# A nanobody meets a DUF4440 protein, side chain by side chain

The target is a DUF4440 domain-containing protein from Rhizorhabdus, and the sequence used here may be just one domain of it. The binder is a nanobody of 113 residues, with recognition loops called CDR1, CDR2 and CDR3.

Target sequence: MDEQSLIAAEHRRRRLSVEGDAAGLEAMMADGFYYAHLNGLTDDRESYLARIRAGEVHYTTMTAHDLDAHLIGSAGWIRGVSRVGYRRPDTGEEGLAETLFLSVWAHEDGGWRIAAYASTQLPAQG

Starting nanobody: DVQLQASGGGSVQAGGSLRLSCVASQNLDNFLSLGWYRQVPGSQRERVALIFEVQAFYAGSVEGRFTISRDNAKNSIYLQMNNLKPEDSAVYYCRASYKGDYWGQGTQVTVSS

Here is the predicted structure of the unmutated complex.
Amino acid sequence: MDEQSLIAAEHRRRRLSVEGDAAGLEAMMADGFYYAHLNGLTDDRESYLARIRAGEVHYTTMTAHDLDAHLIGSAGWIRGVSRVGYRRPDTGEEGLAETLFLSVWAHEDGGWRIAAYASTQLPAQG
Amino acid sequence: DVQLQASGGGSVQAGGSLRLSCVASQNLDNFLSLGWYRQVPGSQRERVALIFEVQAFYAGSVEGRFTISRDNAKNSIYLQMNNLKPEDSAVYYCRASYKGDYWGQGTQVTVSS
Repeated sequence: MDEQSLIAAEHRRRRLSVEGDAAGLEAMMADGFYYAHLNGLTDDRESYLARIRAGEVHYTTMTAHDLDAHLIGSAGWIRGVSRVGYRRPDTGEEGLAETLFLSVWAHEDGGWRIAAYASTQLPAQG
Repeated sequence: DVQLQASGGGSVQAGGSLRLSCVASQNLDNFLSLGWYRQVPGSQRERVALIFEVQAFYAGSVEGRFTISRDNAKNSIYLQMNNLKPEDSAVYYCRASYKGDYWGQGTQVTVSS
């Protein structure tokens, strides 16, 4: 396990989210999964997957840039900028949002599983 | 249990404005998603505007004309609709969601040529 495999796991999680692949996401989520939203509300593993299965938000993009990955023991974390796009099914891209993010991962059973995700607003640009 | 009460619909000439209101029975900070949807008879309900987390998103057909906002002190979600077109005529529904999914009863908007 190395930093490049951790970065690849973050990109794979984002691809699965765009595809709406709840089964693929479930397979790479830790049992104690924790997702903190910008508004202070949280999801656990079950409530996050339920939102993906319901298709509440139809993602067009979910990319990340300015990534730094760090390993400690069998765990790792990534910080960076997340860029998420949404659209209606019958139109093109509706808008984009960028946030600072932190994701925390555990290396288990020969693969990376996401254990936590949190995001916060970027600094205001005058 | 969560109740949403929509109001503010009515009839207006093309180019006019309306402001829809939706009062929730709970604090709006209890919801991850707050939005407005619309439906014409025989069609699927379509999303018009959404506050997800802290960001507002709009359908392309209403971008620049509609604004979603919220007032936490009044437990209220608003949709300001400017430059209304006949194509905007529909029943408008507010929605609030966090682990559960709750809908207002709808308010009719009618835009005449």

The site spans a strand and loop region around target H37, N39, L41 and T42, a helix carrying S47 and R51, the loop from G55 to Y59, and the stretch from Y86 to D90. Residues are numbered sequentially along each chain, without an antibody numbering scheme.

All structures and outcomes here are computed, and no affinity has been measured. Each trial applies one or more replacements to the parent sequence, the best design up to that point, and is compared with it.

## CDR1, CDR3 and their neighbors

Trial 1 makes the replacement F31P in CDR1, where the binder's F31 forms a backbone hydrogen bond with target N39. Predicted affinity decreases sharply, and the variant has no reliable placement on the target. Proline lacks an amide hydrogen and restricts the backbone, so it may disrupt that bond or the shape of the loop.

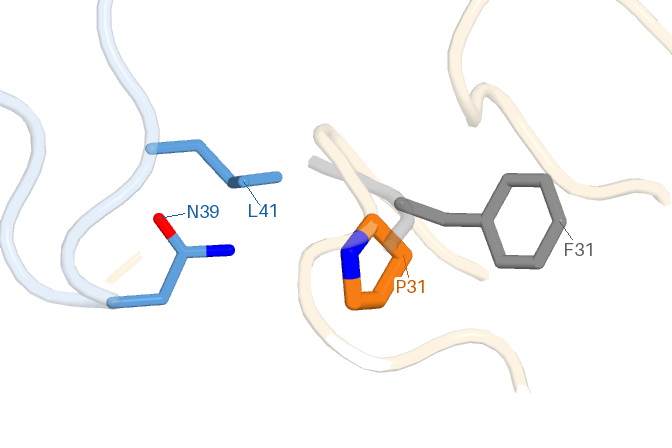
F31P is laid onto the parent's pose near target N39 and L41, with the old side chain in gray, the new one in orange and target residues in blue. Dashes in these pictures mark polar contacts in a single prediction; some don't hold up in repeat predictions, and the text doesn't count them.

Trial 2 tries S97P in CDR3. The binder's S97 only grazes target E56. The variant scores far below the parent sequence, and its position is uncertain. So faint a contact hardly explains the loss; more likely, proline distorts a loop whose neighboring residues do reach the target.

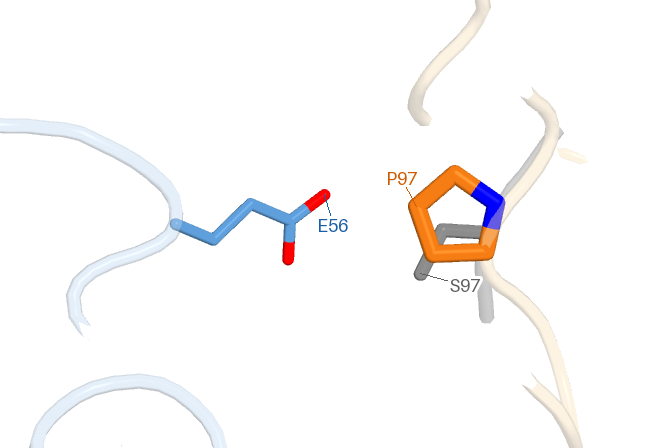
S97P is shown beside target E56, with the variant overlaid on the parent's pose.

Trial 3 combines S33N+F57Y+Y98L. The binder's S33 hydrogen-bonds to target E56, its F57 rests on target Y86, and its Y98 lies against target L41 and T42, bonding to the backbone of T42. The modelled interaction gets much weaker, with no dependable arrangement of the two proteins. Leucine gives up tyrosine's ring and hydroxyl, which could matter, but the blame cannot be divided among simultaneous changes.

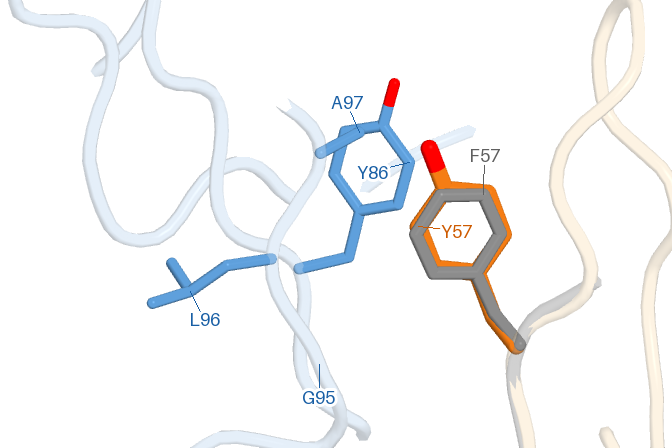
F57Y is superimposed on the parent's pose, near target Y86, G95, L96 and A97.

Trial 4 is L32V, at a CDR1 leucine that packs against target H37 and R51. It scores below the parent sequence. Valine keeps those partners and adds target L41, while the binder's F52 picks up target E56 and Y59, and its F57 picks up target H58. The contacts do not account for the decline, though shorter, branched valine may fill the space less snugly.

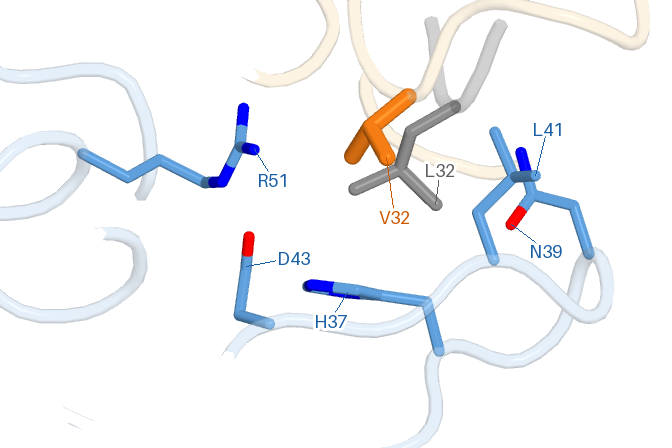
L32V sits among target H37, N39, L41, D43 and R51.

In trial 5 the replacement is K99Y, at a CDR3 lysine lying against target S47. Predicted affinity decreases, and the variant's placement is too uncertain to read contacts from. Target D43 and D44 are nearby, so a flexible, positive side chain may suit this spot better than a neutral ring.

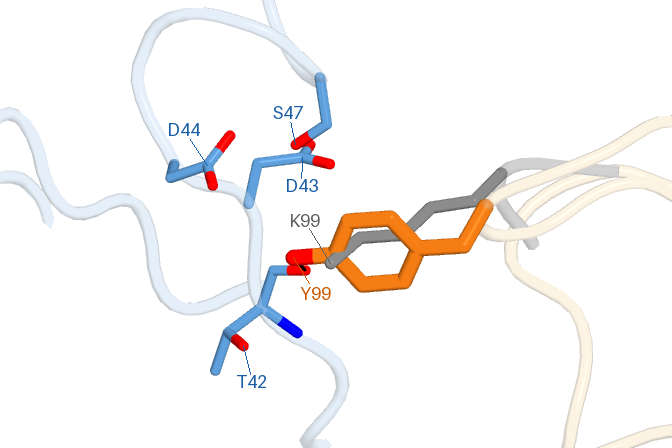
K99Y is shown with target T42, D43, D44 and S47.

## CDR2 and the target loop around E56

Trial 6 tests L50M at the start of CDR2, where the binder's leucine just brushes target V57. The modelled interaction gets stronger, and M50 joins the parent sequence. Methionine makes light contact with both target E56 and V57. Its unbranched chain may settle more easily against this loop, but such marginal contacts offer little explanation.

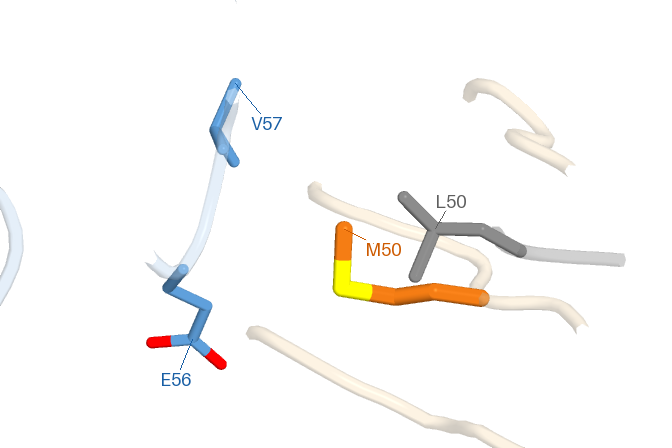
L50M appears next to target E56 and V57.

Trial 7 changes CDR2 with F52Y+Q55S+F57H. In the current parent, the binder's F52 packs against target R51 and V57, its Q55 skims target G95, L96 and A97, and its F57 leans on target Y86. The variant scores above the parent sequence, and all three replacements carry forward.

The nanobody shifts on the target. Its Y52 now lies against target H37, R51, E56, V57 and Y59, its S55 meets target Y59 and Y86, and its H57 rests on target H58. Binder L32 gains target L41, and framework residue R47 trades a hydrogen bond to the backbone of target E56 for bonds to the backbone of A54 and G55. Binder F31 and V54 lose their hold on target N39. The gain plausibly comes from this reseating as a whole, and no single replacement can claim it.

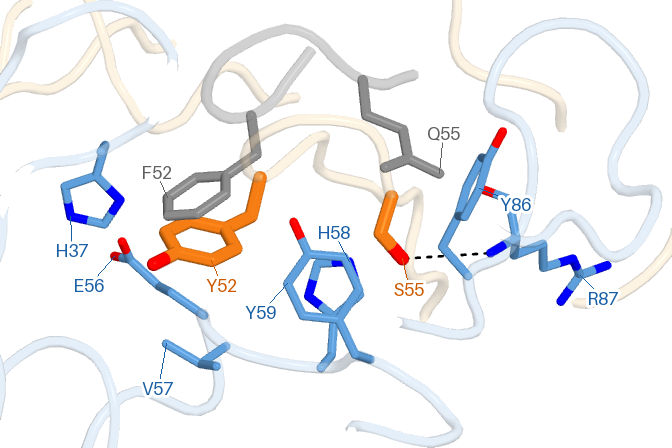
F52Y and Q55S are shown with target H37, E56, V57, H58, Y59, Y86 and R87.

Trial 8 pairs S33L+I51R. The binder's S33 hydrogen-bonds to target E56, and its I51 packs against target P89. Predicted affinity decreases steeply. Leucine still touches target E56 but cannot bond to its carboxylate, and the new arginine finds no lasting partner. Binder R47 also loses its bonds to the target backbone, and binder Y52 leaves target H37. Both replacements look mismatched, one putting hydrocarbon against a charge and the other a charge where a nonpolar contact was, so either could be responsible.

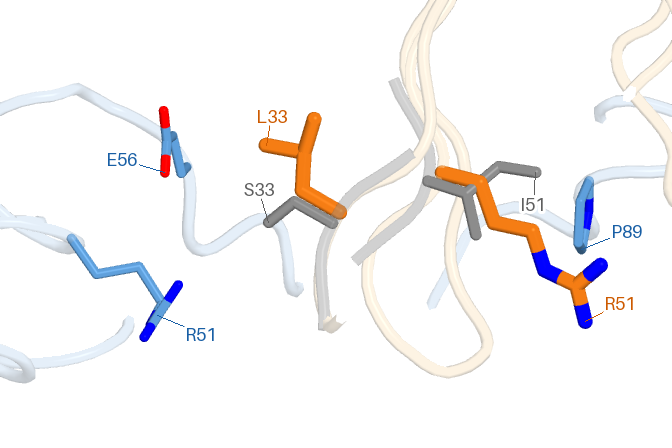
S33L and I51R are drawn with target R51, E56 and P89.

## Polar contacts and the edges of the site

Trial 9 introduces E53T+R95Y+K99R. The binder's E53 hydrogen-bonds to target H37 and Y59 and also packs on Y59. Its R95 forms a salt bridge with target E56, and its K99 bonds to the backbone of target T42. The result scores far below the parent sequence and lacks a trustworthy docked position. Tyrosine cannot supply the salt bridge, and threonine may be too short to reach glutamate's partners, though neither effect is isolated.

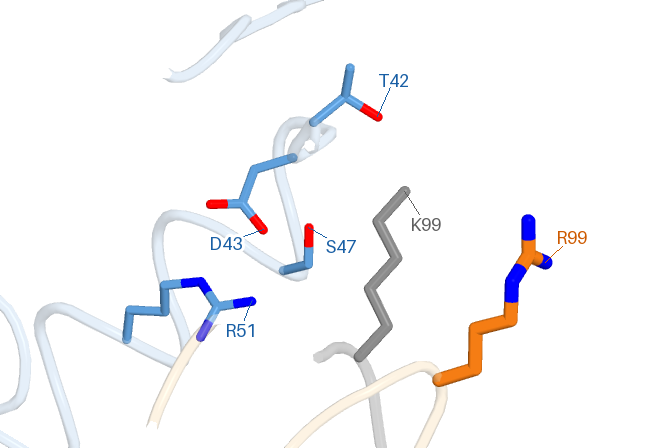
K99R is overlaid on the parent's pose near target T42, D43, S47 and R51.

Trial 10 uses E53T+K99L, changing the same binder glutamate at target H37 and Y59 and the same lysine at target T42. The modelled interaction gets far weaker, again without a credible placement. Binder R95 is intact this time, so losing its salt bridge is not required for such a drop. E53T is a shared suspect, but both trials also replace K99, which was sensitive on its own in the earlier pose.

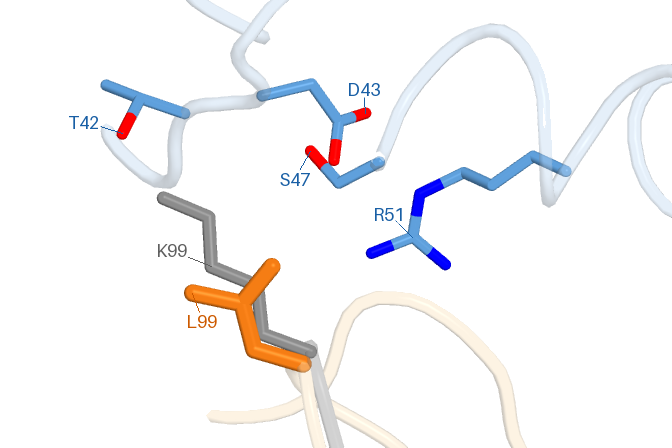
K99L is laid onto the parent's pose beside target T42, D43, S47 and R51.

Trial 11 is F31V+V54D. The binder's F31 now only skims target N39 and L41, while its V54 packs against target Y86. Predicted affinity decreases greatly, and where the nanobody sits becomes unclear. Pressing a charged aspartate against an aromatic ring may cost it favorable interactions with water. Losing the phenylalanine could also unsettle CDR1.

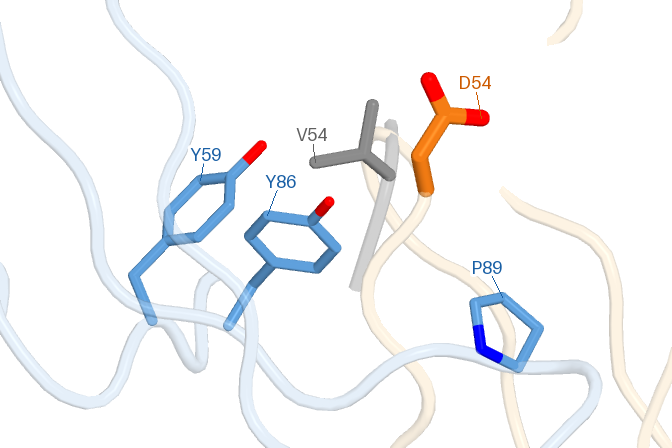
V54D is placed on the parent's pose, with target Y59, Y86 and P89 around it.

Trial 12 brings together N30M+E53Y+Y58K. The binder's N30 grazes target L41, its E53 bonds to target H37 and Y59, and its Y58 lies against target R87. This variant scores far below the parent sequence. M30 remains a glancing contact. Y53 keeps a bond to target H37, packs on H37 and N39 and bonds to the backbone of L38, but abandons Y59. K58 has no stable partner, perhaps because target R87 repels it. Binder Y52 also loses target H37, and binder K99 loses its bond to target T42. The new tyrosine's contacts apparently cannot offset these losses.

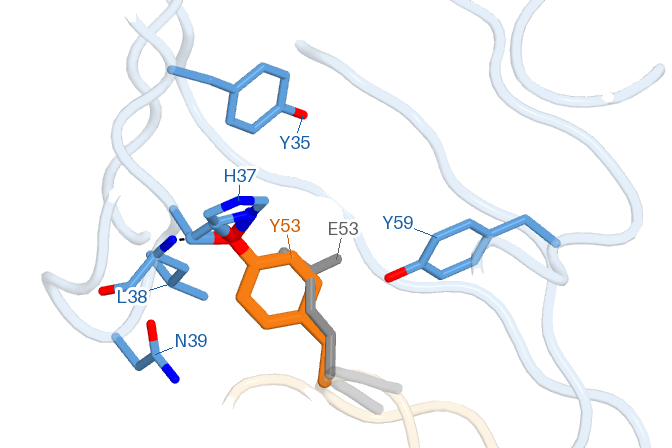
E53Y is shown among target Y35, H37, L38, N39 and Y59.

## CDR2 against the target's aromatic residues

Trial 13 makes N30R+V54I, changing the binder asparagine that brushes target L41 and the valine that rests on target Y86. Predicted affinity increases, and the pair enters the parent sequence. R30 touches target L41 only lightly, whereas I54 reaches both target Y59 and Y86; binder S55 gives up its contact with Y86. A slightly larger nonpolar side chain between those rings is a plausible reason, although a contribution from R30 cannot be excluded.

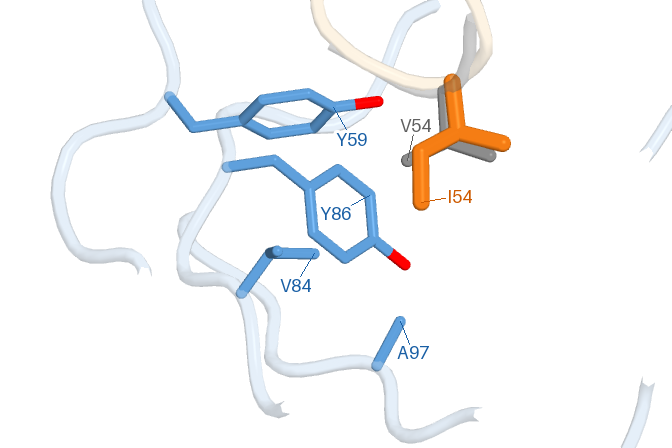
V54I is shown with target Y59, V84, Y86 and A97.

Trial 14 tests Y52F+A56R. The binder's Y52 packs against target H37, E56, V57 and Y59. Its A56 touches target R87 and P89 and shares a backbone-to-backbone hydrogen bond with R87. The modelled interaction gets much weaker. F52 exchanges target H37 for R51, and R56 retains only target P89. Binder I51 loses target P89, and binder E53 and I54 stop packing on target Y59, although binder K99 gains a bond to target T42. A bulky positive residue beside target R87 may pry the backbones apart, but this pair cannot establish that.

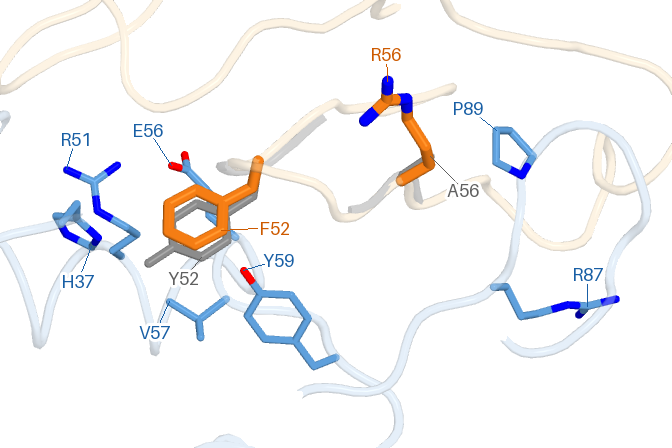
Y52F and A56R appear with target H37, R51, E56, V57, Y59, R87 and P89.

Trial 15 makes Y52F alone, removing just the hydroxyl from the ring that lies against target H37, E56, V57 and Y59. It scores far below the parent sequence. Phenylalanine loses target H37, and binder E53 and I54 again stop packing on target Y59. Y52F is therefore enough for a large drop without A56R. No hydrogen bond to the target is evident for the hydroxyl, so it may instead help position the ring and its neighbors in the shifted pose.

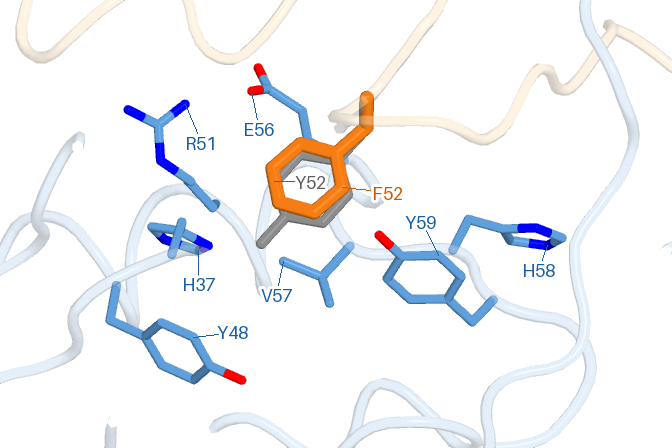
Y52F is shown among target H37, Y48, R51, E56, V57, H58 and Y59.

## Around target E56 and H58

Trial 16 tries S33P at the binder serine that hydrogen-bonds to target E56. Predicted affinity decreases sharply, and no convincing complex emerges. Proline removes the hydroxyl and constrains the backbone, and either could hurt. Asparagine and leucine also fare badly here, albeit alongside other replacements, which is consistent with a preference for a small hydrogen-bond donor.

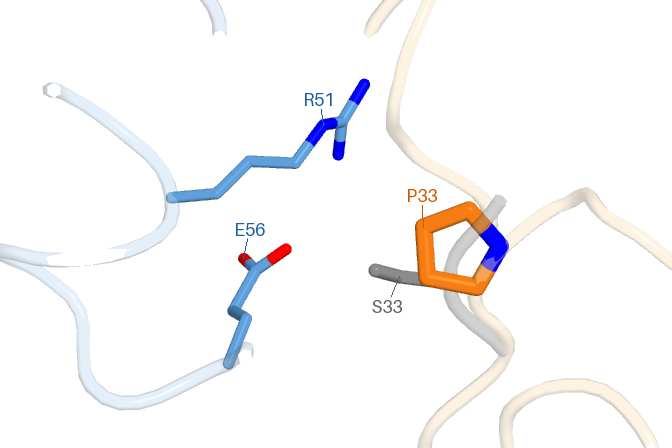
S33P is superimposed on the parent's pose near target R51 and E56.

Trial 17 combines M50L+H57Q+G100D. By now the binder's M50 packs against target E56, its H57 rests on target H58, and its G100 has no regular target contact. The modelled interaction gets stronger, and all three replacements are kept.

L50 still packs on target E56, and D100 has no steady partner. Q57 stays against target H58 and adds hydrogen bonds to the backbone of target G55 and E56. Binder Y98 gains a backbone bond to target R51, while binder E53 stops packing on target Y59 and binder K99 loses its bond to the backbone of target T42. Glutamine's flexible amide is an appealing explanation, but it is not tested alone. The return to leucine suggests that methionine is not essential in this setting.

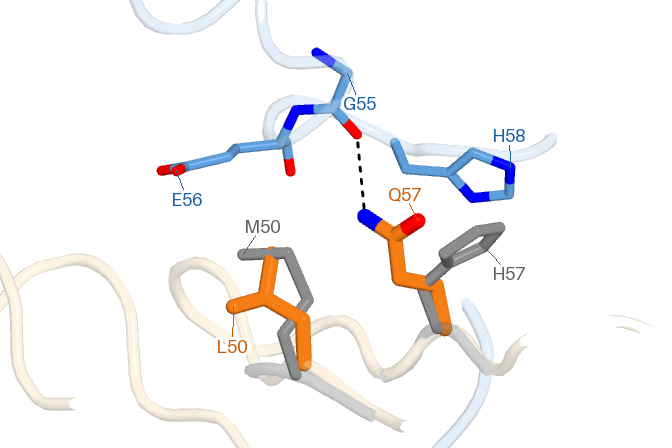
H57Q and M50L are shown with target G55, E56 and H58.

## The interface as a whole

The design from trial 17 is the best overall. It scores far above the starting nanobody, has a confidently predicted interface, and differs from the start by N30R+F52Y+V54I+Q55S+F57Q+G100D.

Final nanobody: DVQLQASGGGSVQAGGSLRLSCVASQNLDRFLSLGWYRQVPGSQRERVALIYEISAQYAGSVEGRFTISRDNAKNSIYLQMNNLKPEDSAVYYCRASYKDDYWGQGTQVTVSS

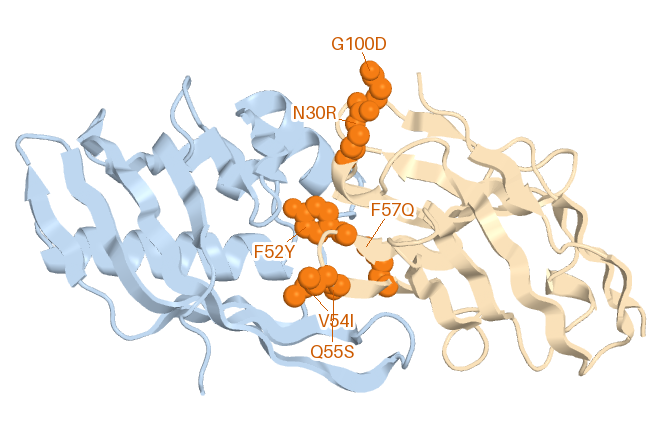
The final complex has the target in pale blue, the binder in pale orange and the side chains that differ from the start as orange spheres.

The predictions favor a binder that surrounds target E56 with complementary groups: a small hydroxyl at binder position 33, arginine at 95 for the salt bridge, and leucine or methionine at 50. Binder Q57 and framework R47 supply hydrogen bonds to the backbone of the same target loop.

In CDR2, the clearest predicted preference is tyrosine over phenylalanine at 52 in the final pose. The favored design also has glutamate at 53 bonding to target H37 and Y59, nonpolar isoleucines at 51 and 54 against target P89 and Y86, and small residues at 55 and 56. Its A56 and Y58 meet target R87, which also forms a salt bridge with binder E63, while binder residues 67 to 69 lie along target D90. These framework contacts are untested. Across the site, binder L32 and Y98 cover target L41, and lysine remains the favored residue at 99.

The predictions argue against proline at binder positions 31, 33 and 97, valine at 32 and tyrosine at 99. More tentatively, since the evidence comes from combined replacements, they favor keeping E53 and R95, and avoiding charge at 51 and 54 or positive side chains at 56 and 58, beside target R87.